# Editing a nanobody against a PsbP C-terminal domain-containing protein

The target is a PsbP C-terminal domain-containing protein from Chloracidobacterium.

Target sequence: MASDLRASAFSPGPDLAKAFRWGALAWLGLWLLMAPAPAQSGRQRERPDEKPRGGFELVSAEGGFRVRLPRGFEQPKREESSNGAVVVFTSAAANETACQVAVRTFARPELGNATADQVMDAARDALLRPYRGAIEQEDSYVVQGHPARAVFFSGARGDKAVFGRVDFIFASPRLYQLAIVATFPVELDRDDVQRFFESFTLLNP

Starting nanobody, numbered sequentially: QVQLVESGGGLVQAEGSLRLSCLVSGDTFSKHALGWYRQAPGKQREFVARITRRGKTYYADSVRGRFTISKDNSKKTLYLQMGSLQPEDTAVYYCRLRSYRTYWGQGTQVTVSS

Predicted complex (target, then binder):
């Protein structure tokens, strides 16, 4: 029947596919949460003598990483899944551009015998689904000995075209996801956007 | 290792034409997006044109309709056909290969005299 073909054709094993179906919507598919921040938010905690110069540096000891956001992105908003397995940091900038860093910690049964490539394929497909995204380019590389993937994609959100880059770093049992999504493709070409991806550092390799 | 070598720059009169070439070494030419950027003296490097792996093209507004990006996979060569050149187009032009890291050529000078 069609259900068996769908399981084998569209996703890895059932536990891994289930793990990403709803989690991906929480990560980037809900960038509706990037609506312009209302001015009524009180943000009176700034220190007058501290000035960001090359973009906000995000350090997560609990997530085991450090990364420097591009210029124009404010301090990221942290959100966590109900079971704590997914932590997402999001920030927005001008020109409808979003930045996300996410960490997913898998339980052993979720991973099973999945390879790094299978995990990253599942995460990629789950991320692209809300955008109906097409992969424009995909590169494999290594971060501190761990498998990594850079995915450049195009897609849509409603009637607007979107363009993005998402990198995955699989440091088992954790998957890290770094994303820039924009409505203007030139935003992905900025040198500090390239440095965002290059600055990602695992603290517990 | 990826190397990019630009050629075809030079001095040209306003309203003239020039064709830039970028030879890409290695096995990566057909697998990656390629582009042209330029940097005028005292300014930051700016986007000119991009061609994706599948051949879709993108242009900066300032060059749309005057410049054409293309590629030849068999020759591993990226091209920029520049027409209706203006003095504002004077810059060093750089070839770019997009990967998880960015690779740049050394650049070729284009000078448009009035």
């Amino acid at each position: 029947m069609a259900s068996d073909l769908r399981a084998s054709a569209f996703s890895p094993g059932p536990d891994l596919a289930k793990a990403f179906r709803w989690g991906a919507l929480a990560w980037l598919g809900l960038w509706l949460l990037m609506a312009p921040a209302p001015a009524q938010s009180g943000r009176q905690r700034e220190r007058p003598d501290e000035k960001p110069r090359g973009g906000f540096e995000l350090v997560s000891a609990e997530g085991g990483f450090r990364v420097r956001l591009p210029r124009g992105f404010e301090q990221p908003k942290r959100e966590e899944s109900s079971n704590g397995a997914v932590v997402v940091f999001t920030s927005a900038a001008a020109n409808e551009t979003a930045c996300q860093v996410a960490v997913r910690t898998f339980a052993r049964p979720e991973l099973g015998n999945a390879t790094a490539d299978q995990v990253m394929d599942a995460a990629r497909d789950a991320l692209l689904r809300p955008y109906r995204g097409a992969i424009e380019q995909e590169d494999s590389y290594v971060v501190q000995g761990h498998p990594a993937r850079a995915v450049f994609f195009s897609g849509a959100r409603g009637d607007k075209a979107v363009f993005g880059r998402v990198d995955f770093i699989f440091a088992s049992p954790r998957l890290y996801q770094l994303a820039i999504v924009a409505t203007f493709p030139v935003e992905l070409d900025r040198d500090d956007v390239q440095r965002f991806f290059e600055s990602f550092t695992l603290l517990n390799p | 290792q990826v190397q990019l070598v630009e050629s075809g720059g030079g001095l040209v009169q306003a309203e003239g034409s020039l064709r830039l070439s970028c030879l890409v070494s290695g096995d990566t030419f057909s697998k990656h997006a390629l582009g042209w950027y330029r940097q005028a003296p005292g300014k930051q490097r700016e986007f000119v044109a991009r061609i994706t792996r599948r051949g879709k093209t993108y242009y900066a507004d300032s060059v749309r309709g005057r410049f054409t990006i293309s590629k030849d996979n068999s020759k591993k060569t990226l091209y920029l056909q520049m027409g209706s050149l203006q003095p504002e187009d004077t810059a060093v032009y750089y070839c770019r290969l997009r990967s998880y890291r960015t690779y740049w050529g050394q650049g070729t000078q284009v000078t448009v005299s009035s």

All structures and binding effects here are computed, not measured, and may be mistaken.

## R96K and Y100D

How do these CDR3 edits affect the starting nanobody?

Prediction: The mutant scores far below the template (the best design so far) and cannot be placed reliably. In the template, binder Arg96 forms a salt bridge with target Asp189, while binder Tyr100 rests against target Tyr141. Aspartate might repel nearby target Asp139, but either edit could be responsible.

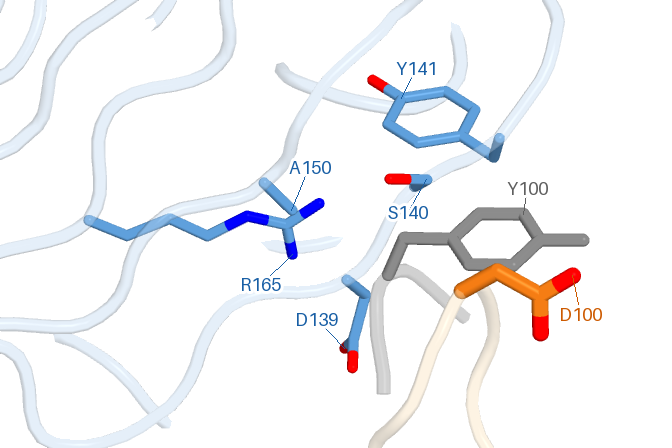
Y100D is overlaid on the earlier pose, with the old side chain gray, the new one orange, and target residues including Asp139, Tyr141 and Arg165 blue. The close-ups each come from a single predicted structure, whose polar contacts are dashed; the text follows the consensus of the predictions, so the two can differ.

## R53Y and Y100W

What do new aromatic side chains in CDR2 and CDR3 do?

Prediction: Predicted binding is greatly reduced, and the pose is uncertain. The template's Arg53 hydrogen-bonds to the backbone of target Glu136. Tyrosine may not reproduce that bond, or tryptophan may fit poorly beside target Tyr141.

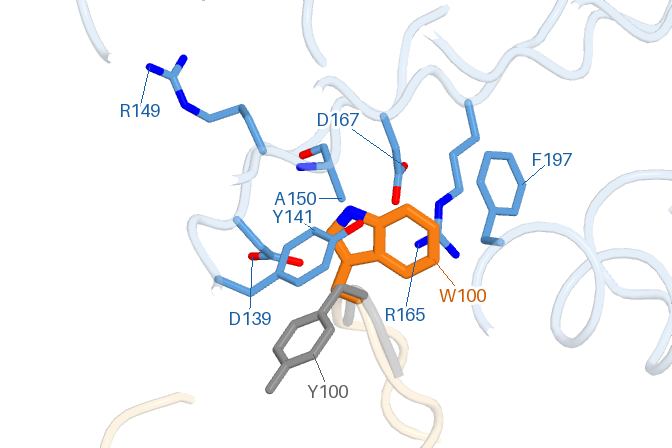
Y100W is overlaid on the earlier pose near target Asp139, Tyr141 and Arg165.

## R98M and Y100I

How does a more aliphatic CDR3 fare?

Prediction: This is a much poorer predicted binder, with no dependable placement. Binder Arg98 pairs with target Glu136, hydrogen-bonds to Gln137 and lies against Phe152. Methionine lacks its charge, though isoleucine could also contribute to the loss.

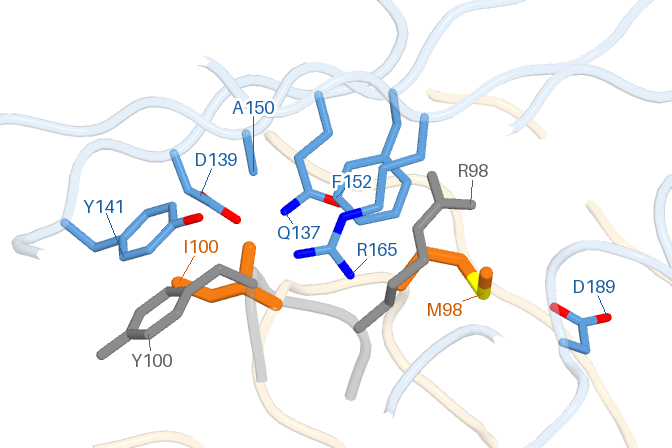
R98M and Y100I appear with target Gln137, Tyr141 and Phe152.

## R54D

What follows a charge reversal in CDR2?

Prediction: The modelled interface improves, and R54D enters the template. Binder Arg54 only grazes target Ile135, and aspartate has no persistent partner, so the contacts do not explain the gain.

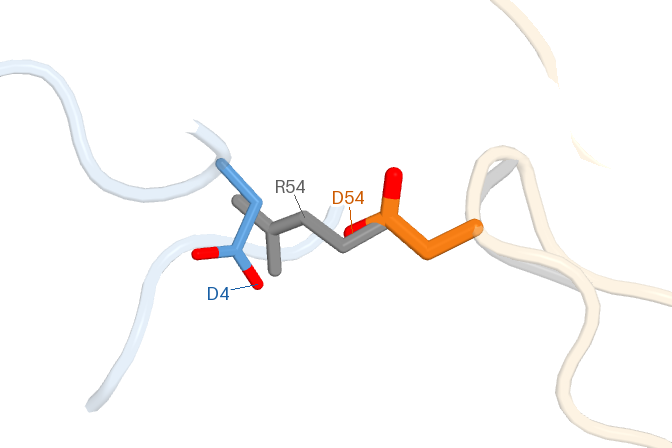
R54D is shown with target Asp4, the old binder overlaid on the new pose.

## R98M

What does methionine do at this CDR3 position on its own?

Prediction: The mutant scores far below the template. Met98 keeps the backbone hydrogen bond to target Gln137 but loses arginine's side-chain bond to it and the packing against target Phe152. It instead meets target Asp189, whose salt bridge with binder Arg96 disappears. The edit thus appears to disturb a neighbor too.

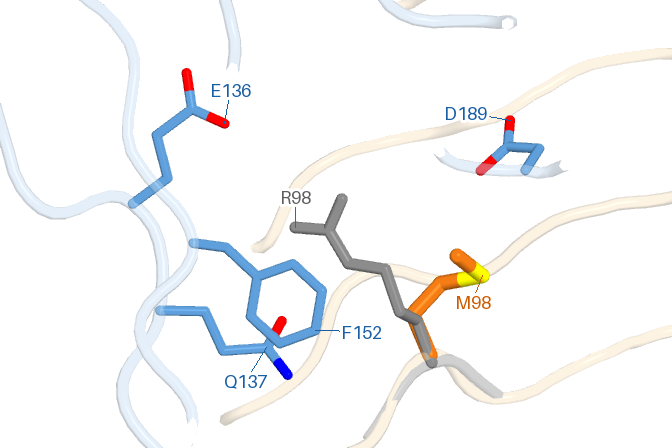
R98M appears with target Glu136, Gln137, Phe152 and Asp189.

## D54S and T102N

How do these polar edits in CDR2 and CDR3 compare with the template?

Prediction: Predicted binding is greatly improved, and both edits carry forward. Binder Thr102 only brushes target Gln194 and Glu198, whereas Asn102 settles against Gln194. Binder position 54 still has no lasting contact. Elsewhere, binder Arg53 gains packing against target Gln137, and binder Tyr100 loses its backbone bond to target Asp139. Asparagine's longer polar side chain may suit the helix carrying Gln194, but neither edit is tested alone.

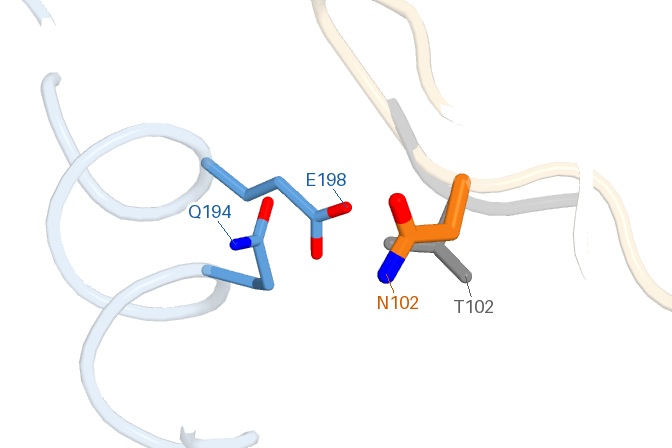
T102N is shown beside target Gln194 and Glu198.

## R98I and Y100A

What happens with smaller, nonpolar residues in CDR3?

Prediction: The modelled interface deteriorates. Ile98 retains the backbone bond to target Gln137 and contact with Phe152. Ala100 still meets target Tyr141, but its backbone bonds to target Asp139 instead of Arg165. Binder His32 loses its bond to Asp139, and binder Arg96 trades its salt bridge with target Asp189 for a hydrogen bond to Gln194. These indirect losses may explain the decline.

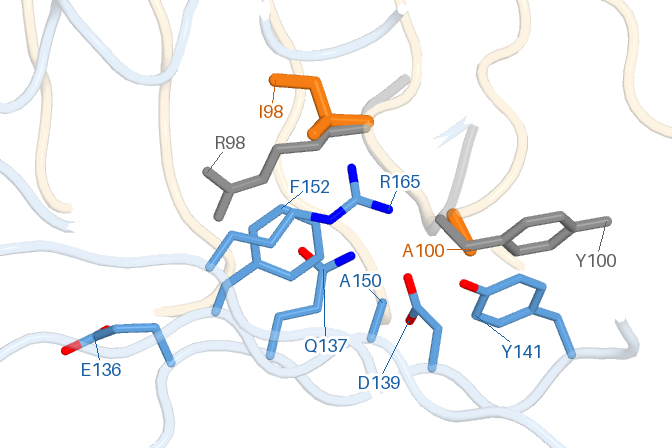
R98I and Y100A appear with target Gln137, Asp139, Tyr141 and Phe152.

## K31S and Y100W

What comes of shortening a CDR1 side chain while enlarging one in CDR3?

Prediction: The result is a far poorer predicted binder of uncertain orientation. Binder Lys31 hardly reaches target Gln137, while binder Tyr100 engages target Tyr141 and Arg165. That casts suspicion on tryptophan's bulk, without isolating it.

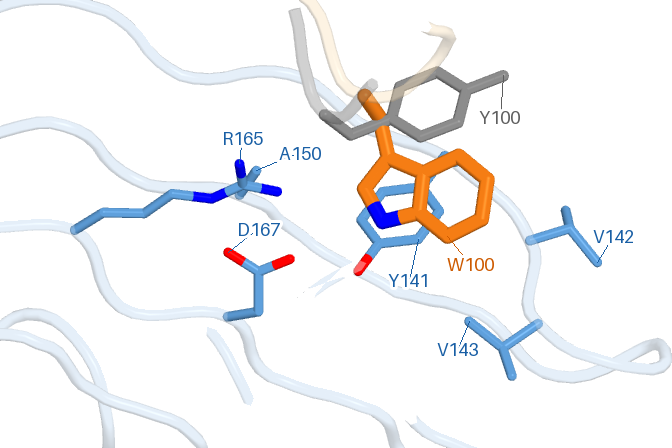
Y100W is overlaid on the earlier pose near target Tyr141, Ala150 and Arg165.

## K31L and R98S

How does removing positive charges from CDR1 and CDR3 play out?

Prediction: Predicted binding is sharply reduced, and no reliable complex emerges. Binder Lys31 is peripheral, but binder Arg98 lies against target Phe152. Serine probably lacks the reach and charge to stand in for that arginine, although leucine may also matter.

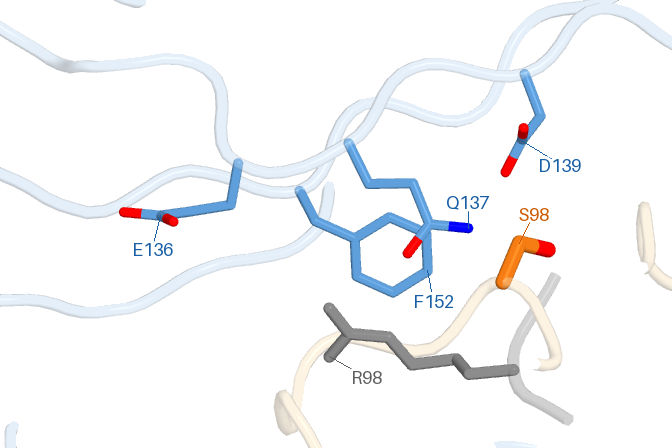
R98S appears with target Glu136, Gln137, Asp139 and Phe152.

## R50I

What is the effect of a branched hydrophobic residue at this CDR2 position?

Prediction: The modelled interface deteriorates severely. Binder Arg50 forms a salt bridge with target Asp189 and hydrogen-bonds to the backbone of target Pro185. Isoleucine's side chain can do neither and only skims Asp189, which likely explains the drop. Binder Tyr37 also loses its bond to the Asp189 backbone.

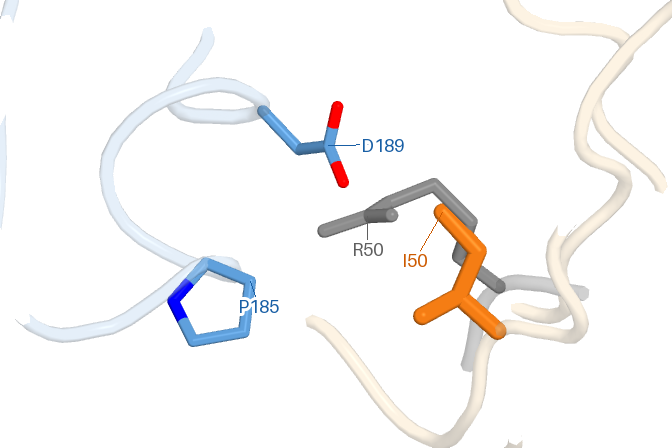
R50I is shown with target Pro185 and Asp189.

## S99Q and Y100M

How do flexible side chains fare at adjacent CDR3 positions?

Prediction: This mutant scores far below the template, with its placement unresolved. The template's Ser99 hydrogen-bonds to target Asp139. Glutamine may be too long for that geometry, and methionine offers target Tyr141 no aromatic ring; the effects cannot be separated.

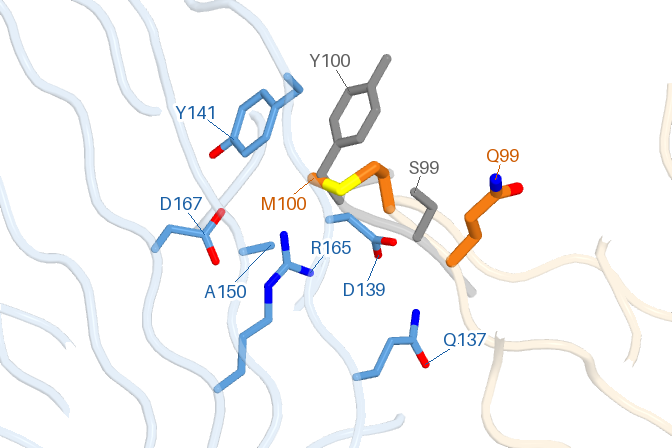
S99Q and Y100M appear with target Asp139, Tyr141 and Arg165.

## Y100D and R101F

What if CDR3 carries an acid followed by an aromatic ring?

Prediction: Predicted binding is much reduced, leaving no trustworthy pose. Binder Arg101 has only glancing contact with target Glu198, while binder Tyr100 sits against target Tyr141. Together, the edits make the loop more negative, plausibly a poor match for this acidic surface.

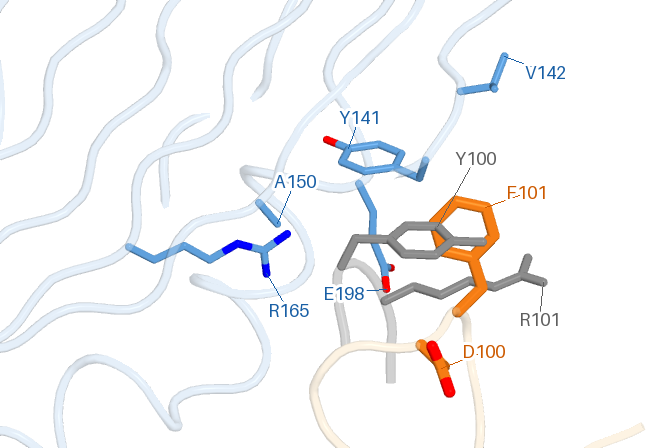
Y100D and R101F are overlaid on the earlier pose near target Tyr141, Arg165 and Glu198.

## K31T and H32F

What do these neighboring CDR1 edits produce?

Prediction: They give a much poorer predicted binder that cannot be positioned with confidence. Unlike peripheral Lys31, binder His32 rests against target Gln137 and hydrogen-bonds to Asp139. Phenylalanine keeps a ring but cannot make that bond, a possible cause that this pair does not isolate.

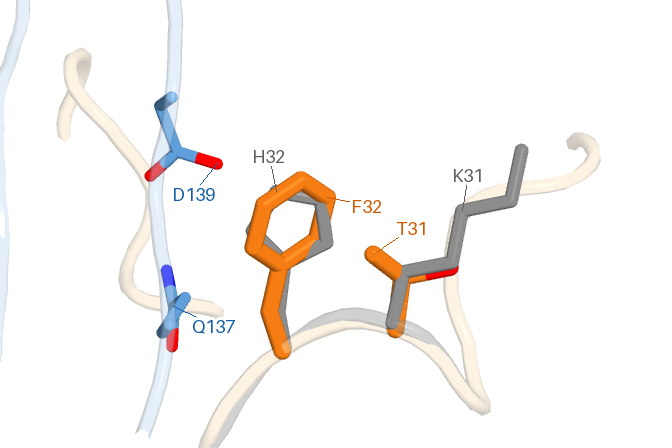
K31T and H32F are overlaid on the earlier pose near target Gln137 and Asp139.

## R98V

How does valine compare with arginine in CDR3?

Prediction: The mutant scores far below the template. Val98 keeps both the backbone bond to target Gln137 and packing against Phe152, and binder Tyr100 even gains contact with target Asp139. The contacts do not explain the loss. Every replacement tried at position 98 is uncharged, so attraction to nearby target acids may matter.

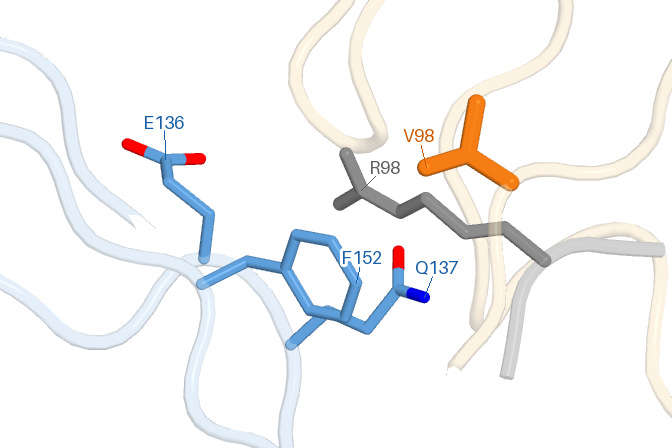
R98V appears with target Glu136, Gln137 and Phe152.

## R53K and K56N

What results from lysine and asparagine at these CDR2 positions?

Prediction: Predicted binding is improved, and both edits are kept. Binder Arg53 lies against target Gln137, whereas Lys53 merely brushes target Glu136. Binder position 56 has no steady partner before or after. These contacts leave the gain unexplained.

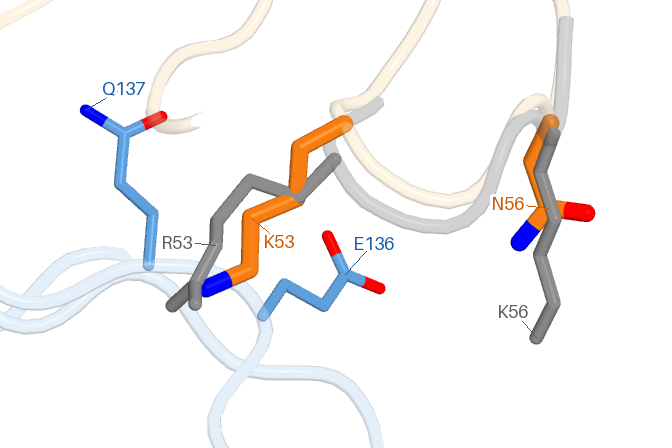
R53K and K56N are shown with target Glu136 and Gln137.

## What the predictions favor

The best design overall carries R53K, R54S, K56N and T102N and is a far better predicted binder than the start, with a confidently modelled interface.

Final sequence: QVQLVESGGGLVQAEGSLRLSCLVSGDTFSKHALGWYRQAPGKQREFVARITKSGNTYYADSVRGRFTISKDNSKKTLYLQMGSLQPEDTAVYYCRLRSYRNYWGQGTQVTVSS

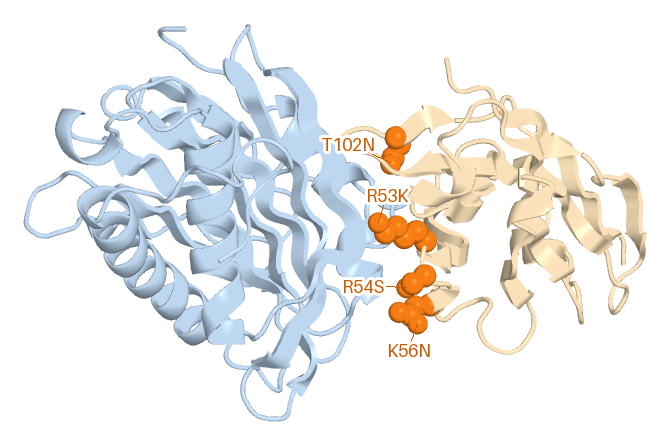
The final complex shows the target in pale blue and the binder in pale orange, with side chains that differ from the start as orange spheres.

The predictions favor binder arginines at 50 and 96 to pair with target Asp189, and at 98 to span target Gln137 and Phe152. Single edits support Arg50 and Arg98. Evidence for binder Arg96, for hydrogen-bonding His32 beside target Asp139 and for aromatic Tyr100 against target Tyr141 comes from paired edits.

Unedited binder residues complete the modelled interface: Ala33 bonds through its backbone to target Gln137, Arg45 pairs with target Asp191, and aromatic Tyr37, Phe47 and Tyr58 meet the target patch of Phe163, Pro185, Val186 and Asp189.

The room for change lies at peripheral binder positions 53, 54, 56 and 102, where lysine, serine and asparagines accompany the predicted gains. The predictions disfavor hydrophobic replacements for the central arginines and, less conclusively, removing His32's polarity or replacing Tyr100.